The target is an HPt domain-containing protein from a Crocinitomicaceae bacterium.

Target sequence: MMQGNTSLVDDLVVHFVNHTPQLIDRFEVSLNAGDWNALFGATQRLMSSFRLLQQTEAIDLLNALNEQQVQIMTVTERSQLCQQLRVAVEEFA

Starting nanobody, numbered sequentially along the chain: QVQLVESGGGLVQAGGSLRLSCAASGFTDPILFMYWYRQAPGKEREWVAAILVAFGSTEYADSVKGRFTISRDNAKNTVYLQMNSLKPEDTAVYYCYVKSSGGYWGQGTQVTVSA

Co-folded model of the target and the binder:
Amino acid sequence: MMQGNTSLVDDLVVHFVNHTPQLIDRFEVSLNAGDWNALFGATQRLMSSFRLLQQTEAIDLLNALNEQQVQIMTVTERSQLCQQLRVAVEEFA
Amino acid sequence: QVQLVESGGGLVQAGGSLRLSCAASGFTDPILFMYWYRQAPGKEREWVAAILVAFGSTEYADSVKGRFTISRDNAKNTVYLQMNSLKPEDTAVYYCYVKSSGGYWGQGTQVTVSA
């Protein structure tokens, strides 16, 4: 009949879909500030959310970030990256 | 070590097409962005197209929108520029640029579009 706690999983998914945009906003602030330590923390929170949402492209992008890349990233590249993360949340919802 | 090898340039009549390739090898860090730039004689190098690798999303300079398409091989680390409806003002040396743990430039391939 039921395959475990699918209703609880659905509730958790709805919660993460509703709150992941705020996590992306905080990630973007850290990215624009060039603050690698803050960005790393924001990345880990986003990673947890995108794993639950099974958004492989977003996970791959977040795993690819390192301090050197962030330091050379342009304003346009930062904006495009953040927009794609937002699209990944919208596509799940 | 890191290598970027462009190919596919040449001489073509206006209205024609070319497909450029950039093969990337030797990268140990993930690649975030792959780009095409071009530099016409006496001008500064200008951006043409970009691809955000993880998502496959693309952006283009206004001067090439609708005519050029950047894409990436599923086997990864090769980027293409399909150039259609070529104009004489597209004449330039085209450079591959890859962002990973740093920025890396190819040596360039010449594209010449005759009237």

All structures and outcomes here were computed, and none was measured experimentally.

The first variant changed D to E at position 29, L to I at 52 and A to E at 54. The binder's D29 had grazed target N66, L52 had packed against target L61 and Q84, and A54 against D60 and L61. Predicted affinity was lower, and the starting sequence remained the working design. No reliable pose emerged, although a glutamate beside target D60 could have introduced charge repulsion.

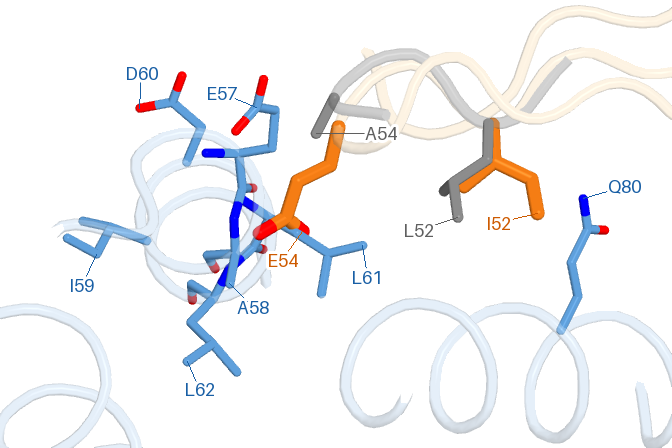
L to I at 52 and A to E at 54, overlaid on the earlier pose near target D60 and L61, with old side chains gray, new ones orange and target residues blue. Here and below, any dashes link polar atoms that lie close in one sampled model; a bond that most other predictions lack is treated as absent in the text.

The second variant combined L to I at position 32, A to H at 54, S to N at 100 and S to D at 101. L32 had rested on target Q69 and A54 on D60 and L61, while S100 made a backbone hydrogen bond to Q69 and S101 brushed Q68 and Q69. These replacements were predicted to stabilize the complex and were carried forward. I32 reached target A64 and L65 as well as Q69, H54 kept the alanine's partners, and D101 packed against Q68. The added packing may have outweighed the loss of the hydrogen bond at 100 and of L52's contact with target L61.

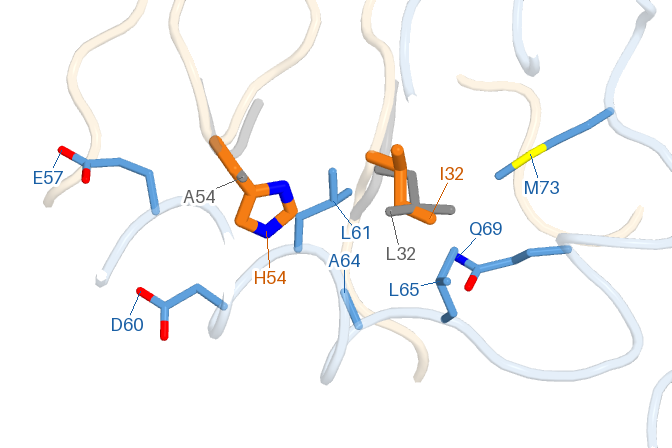
L to I at 32 and A to H at 54, with target D60, L61, A64, L65 and Q69.

Next came D to F at position 29, in CDR1, and G to E at 103, in CDR3. D29 had been hydrogen-bonded to target N66, whereas G103 had no lasting contact. Predicted binding improved, and this became the working design. F29 lay against target N66 and Q68, while E103 made no steady contact. An aromatic face covering two amide-bearing residues was the likelier source of the gain, though it was not tested alone.

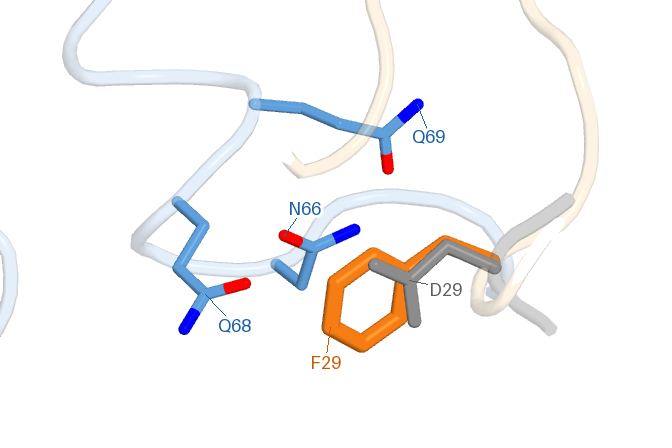
D to F at 29, with target N66, Q68 and Q69.

The fourth variant changed F to H at position 33, Y to R at 35, S to Q at 57 and K to F at 99. F33 had packed against target E77, Y35 had hydrogen-bonded to it, and K99 had formed a salt bridge with it while also bonding to the backbone of I72. S57 had engaged target Q80 and Q84. The combination was computed to be strongly unfavorable and was dropped. No dependable pose was found, perhaps because three partners of E77 had changed at once.

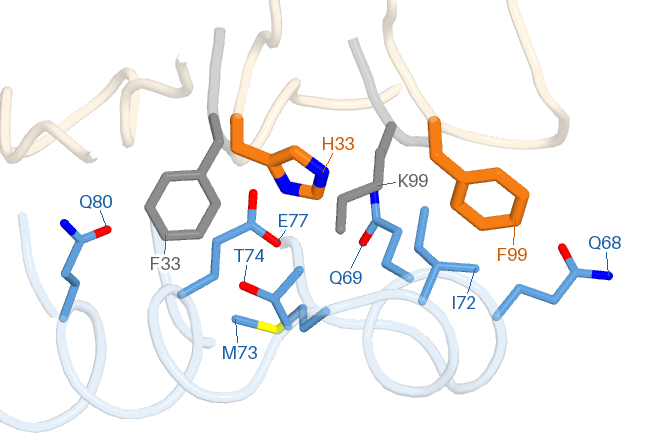
K to F at 99 and F to H at 33, with target I72, E77 and Q80.

F to H at position 33 was then paired with G to Y at 102. Of the old residues, only F33 had a steady contact, with target E77. Predicted affinity was much lower, and neither replacement was kept. The binder could not be placed reliably. A smaller, more polar ring at 33 may have packed poorly, but lost glycine flexibility in CDR3 could also have contributed.

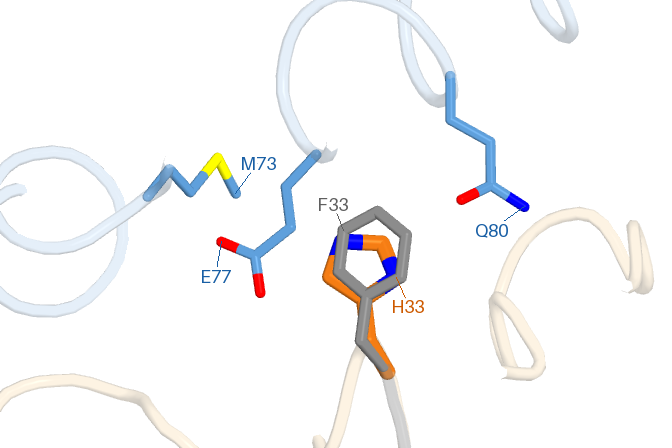
F to H at 33, overlaid on the earlier pose near target M73, E77 and Q80.

The sixth variant carried P to L at position 30, I to L at 32, S to T at 57 and K to L at 99. P30 had touched target A64 and made a backbone hydrogen bond to Q69, and I32 had covered A64, L65 and Q69. S57 had engaged Q80 and Q84, and K99 had held I72 and E77. The set was predicted to destabilize the complex severely and was discarded. The pose was uncertain, but leucine could not supply the salt bridge, and removing proline may have loosened CDR1.

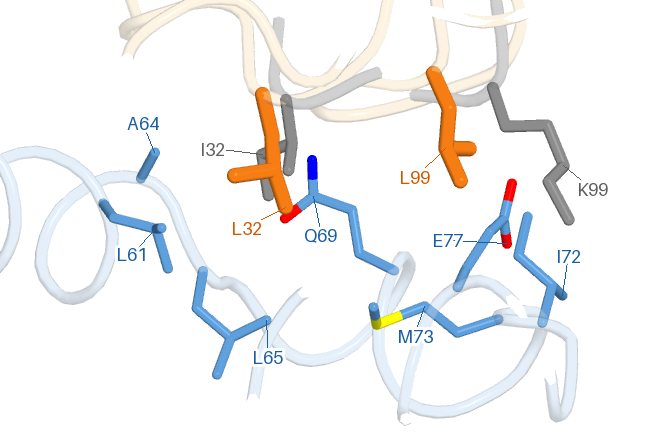
K to L at 99 and I to L at 32, with target A64, L65, Q69, I72 and E77.

The seventh restored two starting residues, F to D at position 29 and I to L at 32, and added S to P at 57. F29 had lain against target N66 and Q68, I32 against A64, L65 and Q69, and S57 beside Q80 and Q84. Predicted binding was greatly reduced, so the working design stood. No convincing pose remained. Since D29 and L32 had both supported one earlier, suspicion fell on proline, which restricts the backbone and cannot donate a hydrogen bond.

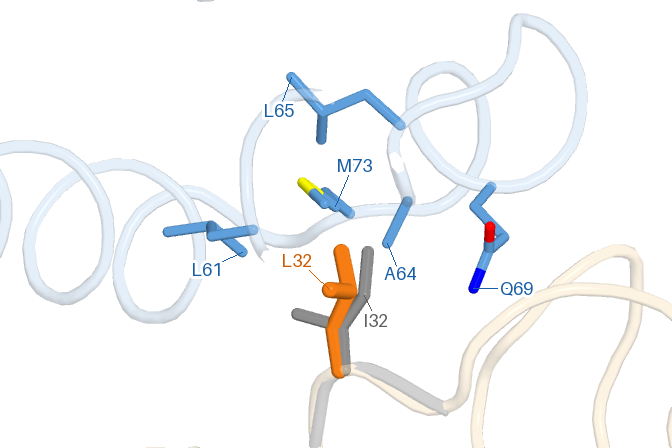
I to L at 32, overlaid on the earlier pose near target A64, L65 and Q69.

Two neighbors in CDR1 followed: I to M at position 32 and F to L at 33. They had packed against target A64, L65 and Q69, and against E77, respectively. The pair was computed to be highly unfavorable and was set aside. The binder's placement was unreliable. Both replacements were hydrophobic, suggesting that side-chain shape mattered at one or both positions.

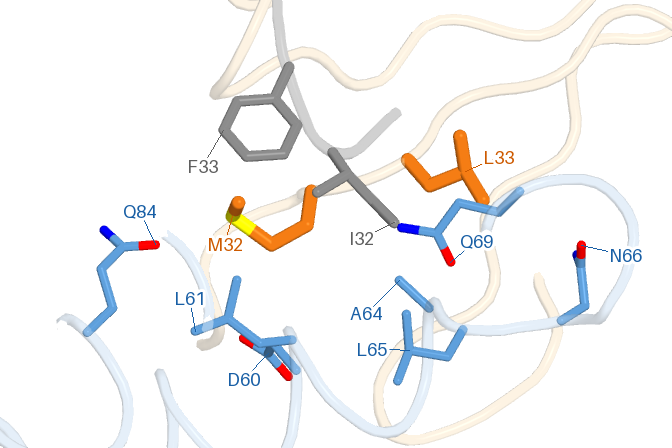
I to M at 32 and F to L at 33, with target L61, A64, L65 and Q69.

The ninth variant changed Y to H at position 35, K to R at 99 and G to R at 102. Y35 had hydrogen-bonded to target E77, K99 had engaged E77 and I72, and G102 had no steady partner. Predicted affinity was higher, and all three entered the working design. H35 kept the hydrogen bond. R99 kept the salt bridge and the packing against I72, though not the bond to its backbone, and R102 brushed I72. Added positive charge may have suited this acidic target, but the contacts did not single out a cause.

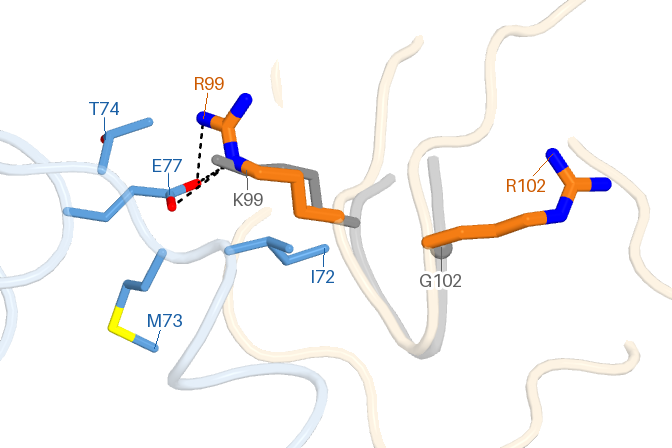
K to R at 99 and G to R at 102, with target I72, T74 and E77.

F to P at position 55, in CDR2, was tested alone. The phenylalanine had packed against target E57, A58, L61 and Q84. Predicted affinity fell sharply, and F55 was retained. Proline touched only E57 and Q84, and the binder's S57 lost contact with Q84. New polar links appeared, from binder H54 and framework R72 to target E57 and from binder N100 to target Q69. They apparently could not compensate for uncovering the nonpolar A58 and L61 or for constraining the loop.

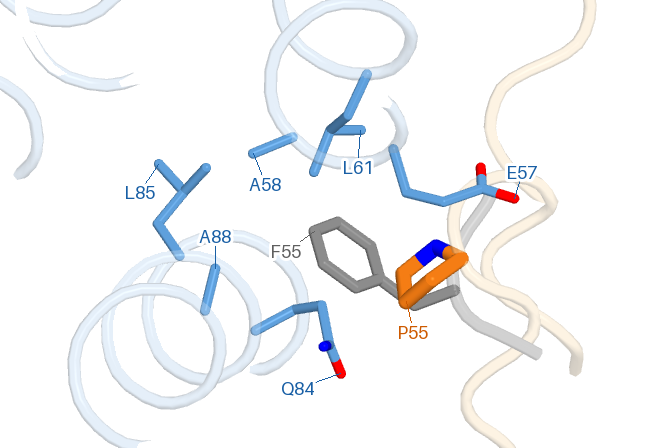
F to P at 55, with target E57, A58, L61 and Q84.

The adjacent histidine, which rested on target D60 and L61, was changed next: H to L at position 54. The replacement was predicted to destabilize the complex and was not kept. Leucine touched the same two residues, so the contacts alone did not explain the result. A polar ring may be a better neighbor for the D60 carboxylate than a purely nonpolar side chain.

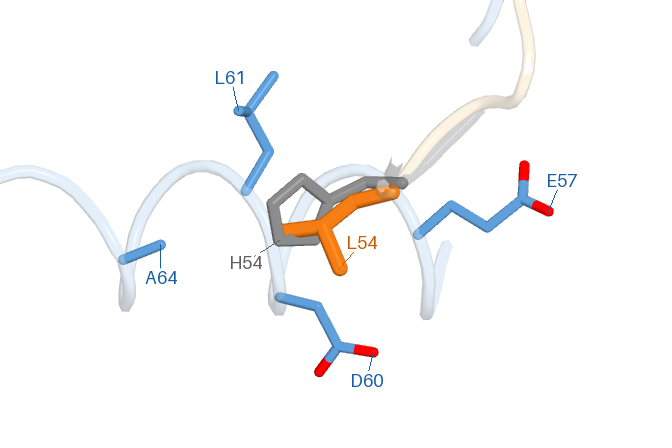
H to L at 54, with target E57, D60, L61 and A64.

The twelfth variant combined L to W at position 52, H to K at 54 and R to N at 99. L52 had touched target Q84, H54 had touched D60 and L61, and R99 had packed against I72 and paired with E77. Predicted binding was markedly reduced, and the variant was discarded. With no trustworthy pose, crowding by tryptophan and loss of the salt bridge were both plausible causes.

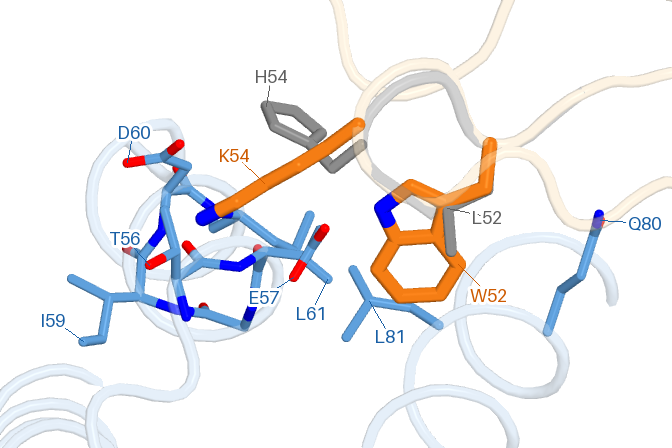
H to K at 54 and L to W at 52, overlaid on the earlier pose near target D60, L61 and Q80.

N to K at position 100 altered a residue that had only skimmed target Q68, Q69 and I72. This single replacement was computed to be very unfavorable, and N100 stayed. No reliable pose was obtained, an effect that such light contacts did not explain. A long, positive side chain near the binder's own R99 and R102 may have disturbed CDR3.

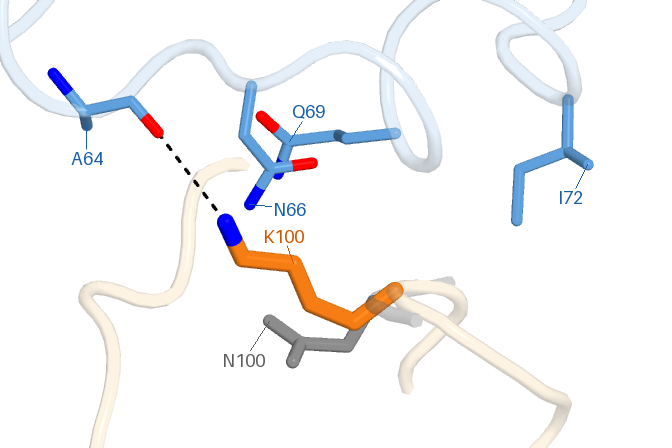
N to K at 100, with target N66, Q69 and I72.

The fourteenth variant paired F to V at position 33 with D to N at 101. F33 had packed against target E77 and Q80, while D101 had grazed Q68, Q69 and I72. Predicted affinity was far lower, leaving the working design as it was. The pose was again uncertain. Valine may have been too short to replace the ring, although the charge lost at 101 could also have mattered.

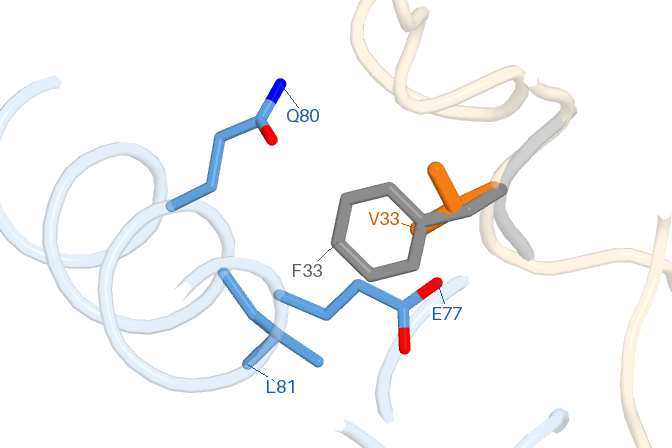
F to V at 33, overlaid on the earlier pose near target E77, Q80 and L81.

Replacements across all three CDRs followed: F to I at position 29, T to N at 58, R to Y at 99 and D to S at 101. F29 had covered target N66, Q68 and Q69, and R99 had held I72 and E77. T58 had lightly touched Q80, and D101 had skimmed Q68, Q69 and I72. Together they were predicted to destabilize the complex greatly and were dropped. No credible pose emerged, and, like every variant with an uncharged residue at 99, this one lacked that position's means of forming a salt bridge to E77.

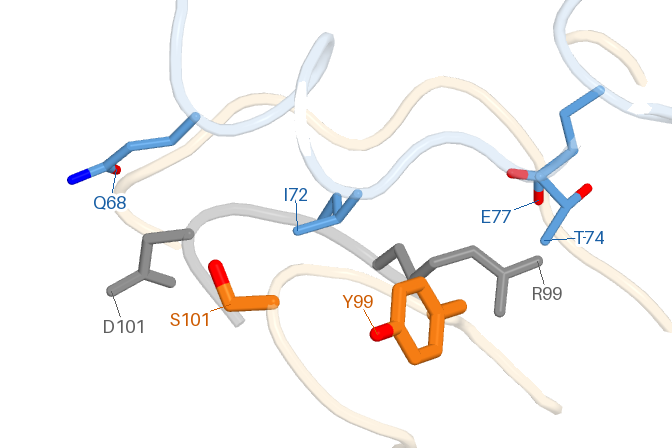
R to Y at 99 and D to S at 101, with target Q68, I72, T74 and E77.

H to V at position 54 again replaced the histidine lying against target D60 and L61. Predicted binding was reduced, and H54 remained. Valine kept both contacts and also reached target E57. As with leucine, a nonpolar group beside acidic residues seemed a poorer match, despite the wider contact.

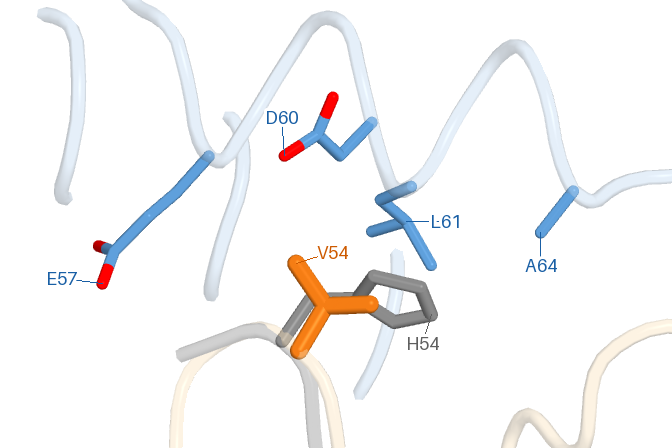
H to V at 54, with target E57, D60 and L61.

S to H at position 57 changed a CDR2 residue that had been packing against target Q84. The replacement was computed to be favorable and joined the working design. H57 kept the packing and added a hydrogen bond to Q84, while the binder's N100 settled against target Q69. The imidazole probably helped by offering both a flat surface and a polar partner to the glutamine.

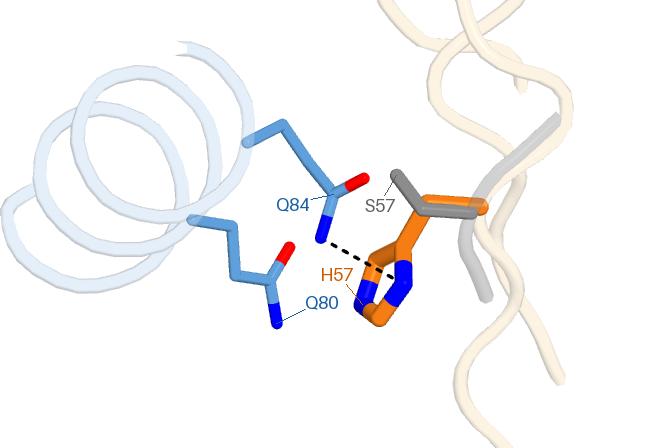
S to H at 57, with target Q80 and Q84.

The eighteenth variant changed I to S at position 32, R to F at 99 and N to S at 100. I32 had packed against target L61 and A64, R99 had touched I72 and T74 and paired with E77, and N100 had rested on Q69. Predicted affinity dropped steeply, and the variant was not kept. The binder had no dependable pose, plausibly because a hydrophobic contact and the salt bridge had been removed together.

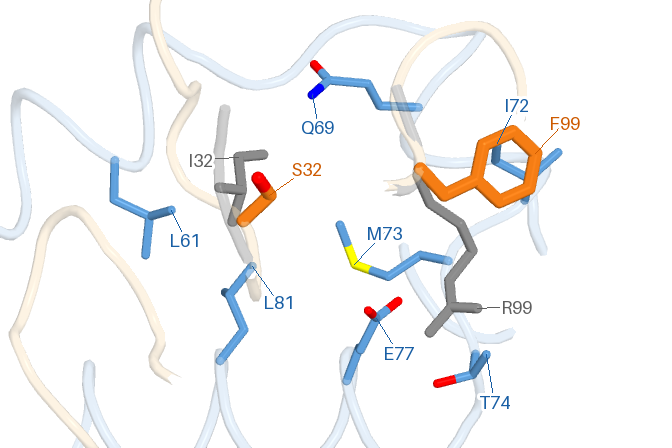
R to F at 99 and I to S at 32, overlaid on the earlier pose near target L61, I72, T74 and E77.

The best design overall was the seventeenth variant, which accumulated the replacements of the second, third and ninth. Its interface was modelled with confidence, and its predicted binding was greatly improved over the start.

Final sequence: QVQLVESGGGLVQAGGSLRLSCAASGFTFPIIFMHWYRQAPGKEREWVAAILVHFGHTEYADSVKGRFTISRDNAKNTVYLQMNSLKPEDTAVYYCYVRNDREYWGQGTQVTVSA

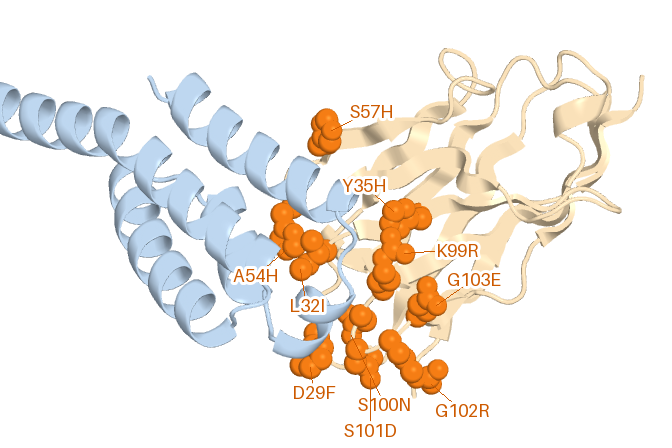
The final complex, with the target pale blue, the binder pale orange and side chains that differ from the start as orange spheres.

Against this largely helical surface, the predictions favored a positive residue at binder position 99 to pair with target E77, supported by a hydrogen-bonding ring at 35 and phenylalanine at 33. They favored nonpolar cover for target A58, L61 and A64, supplied by F55, I32 and P30, and an aromatic ring at 29 over target N66, Q68 and Q69. Histidine suited both position 54, beside target D60, and position 57, where it bonded to Q84, while asparagine fitted at 100 against Q69. The clearest things to avoid, each tested alone, were proline at 55, lysine at 100, and leucine or valine at 54. Every variant that removed the charge at 99 or replaced F33 was also computed to be strongly unfavorable, although other replacements always accompanied those changes.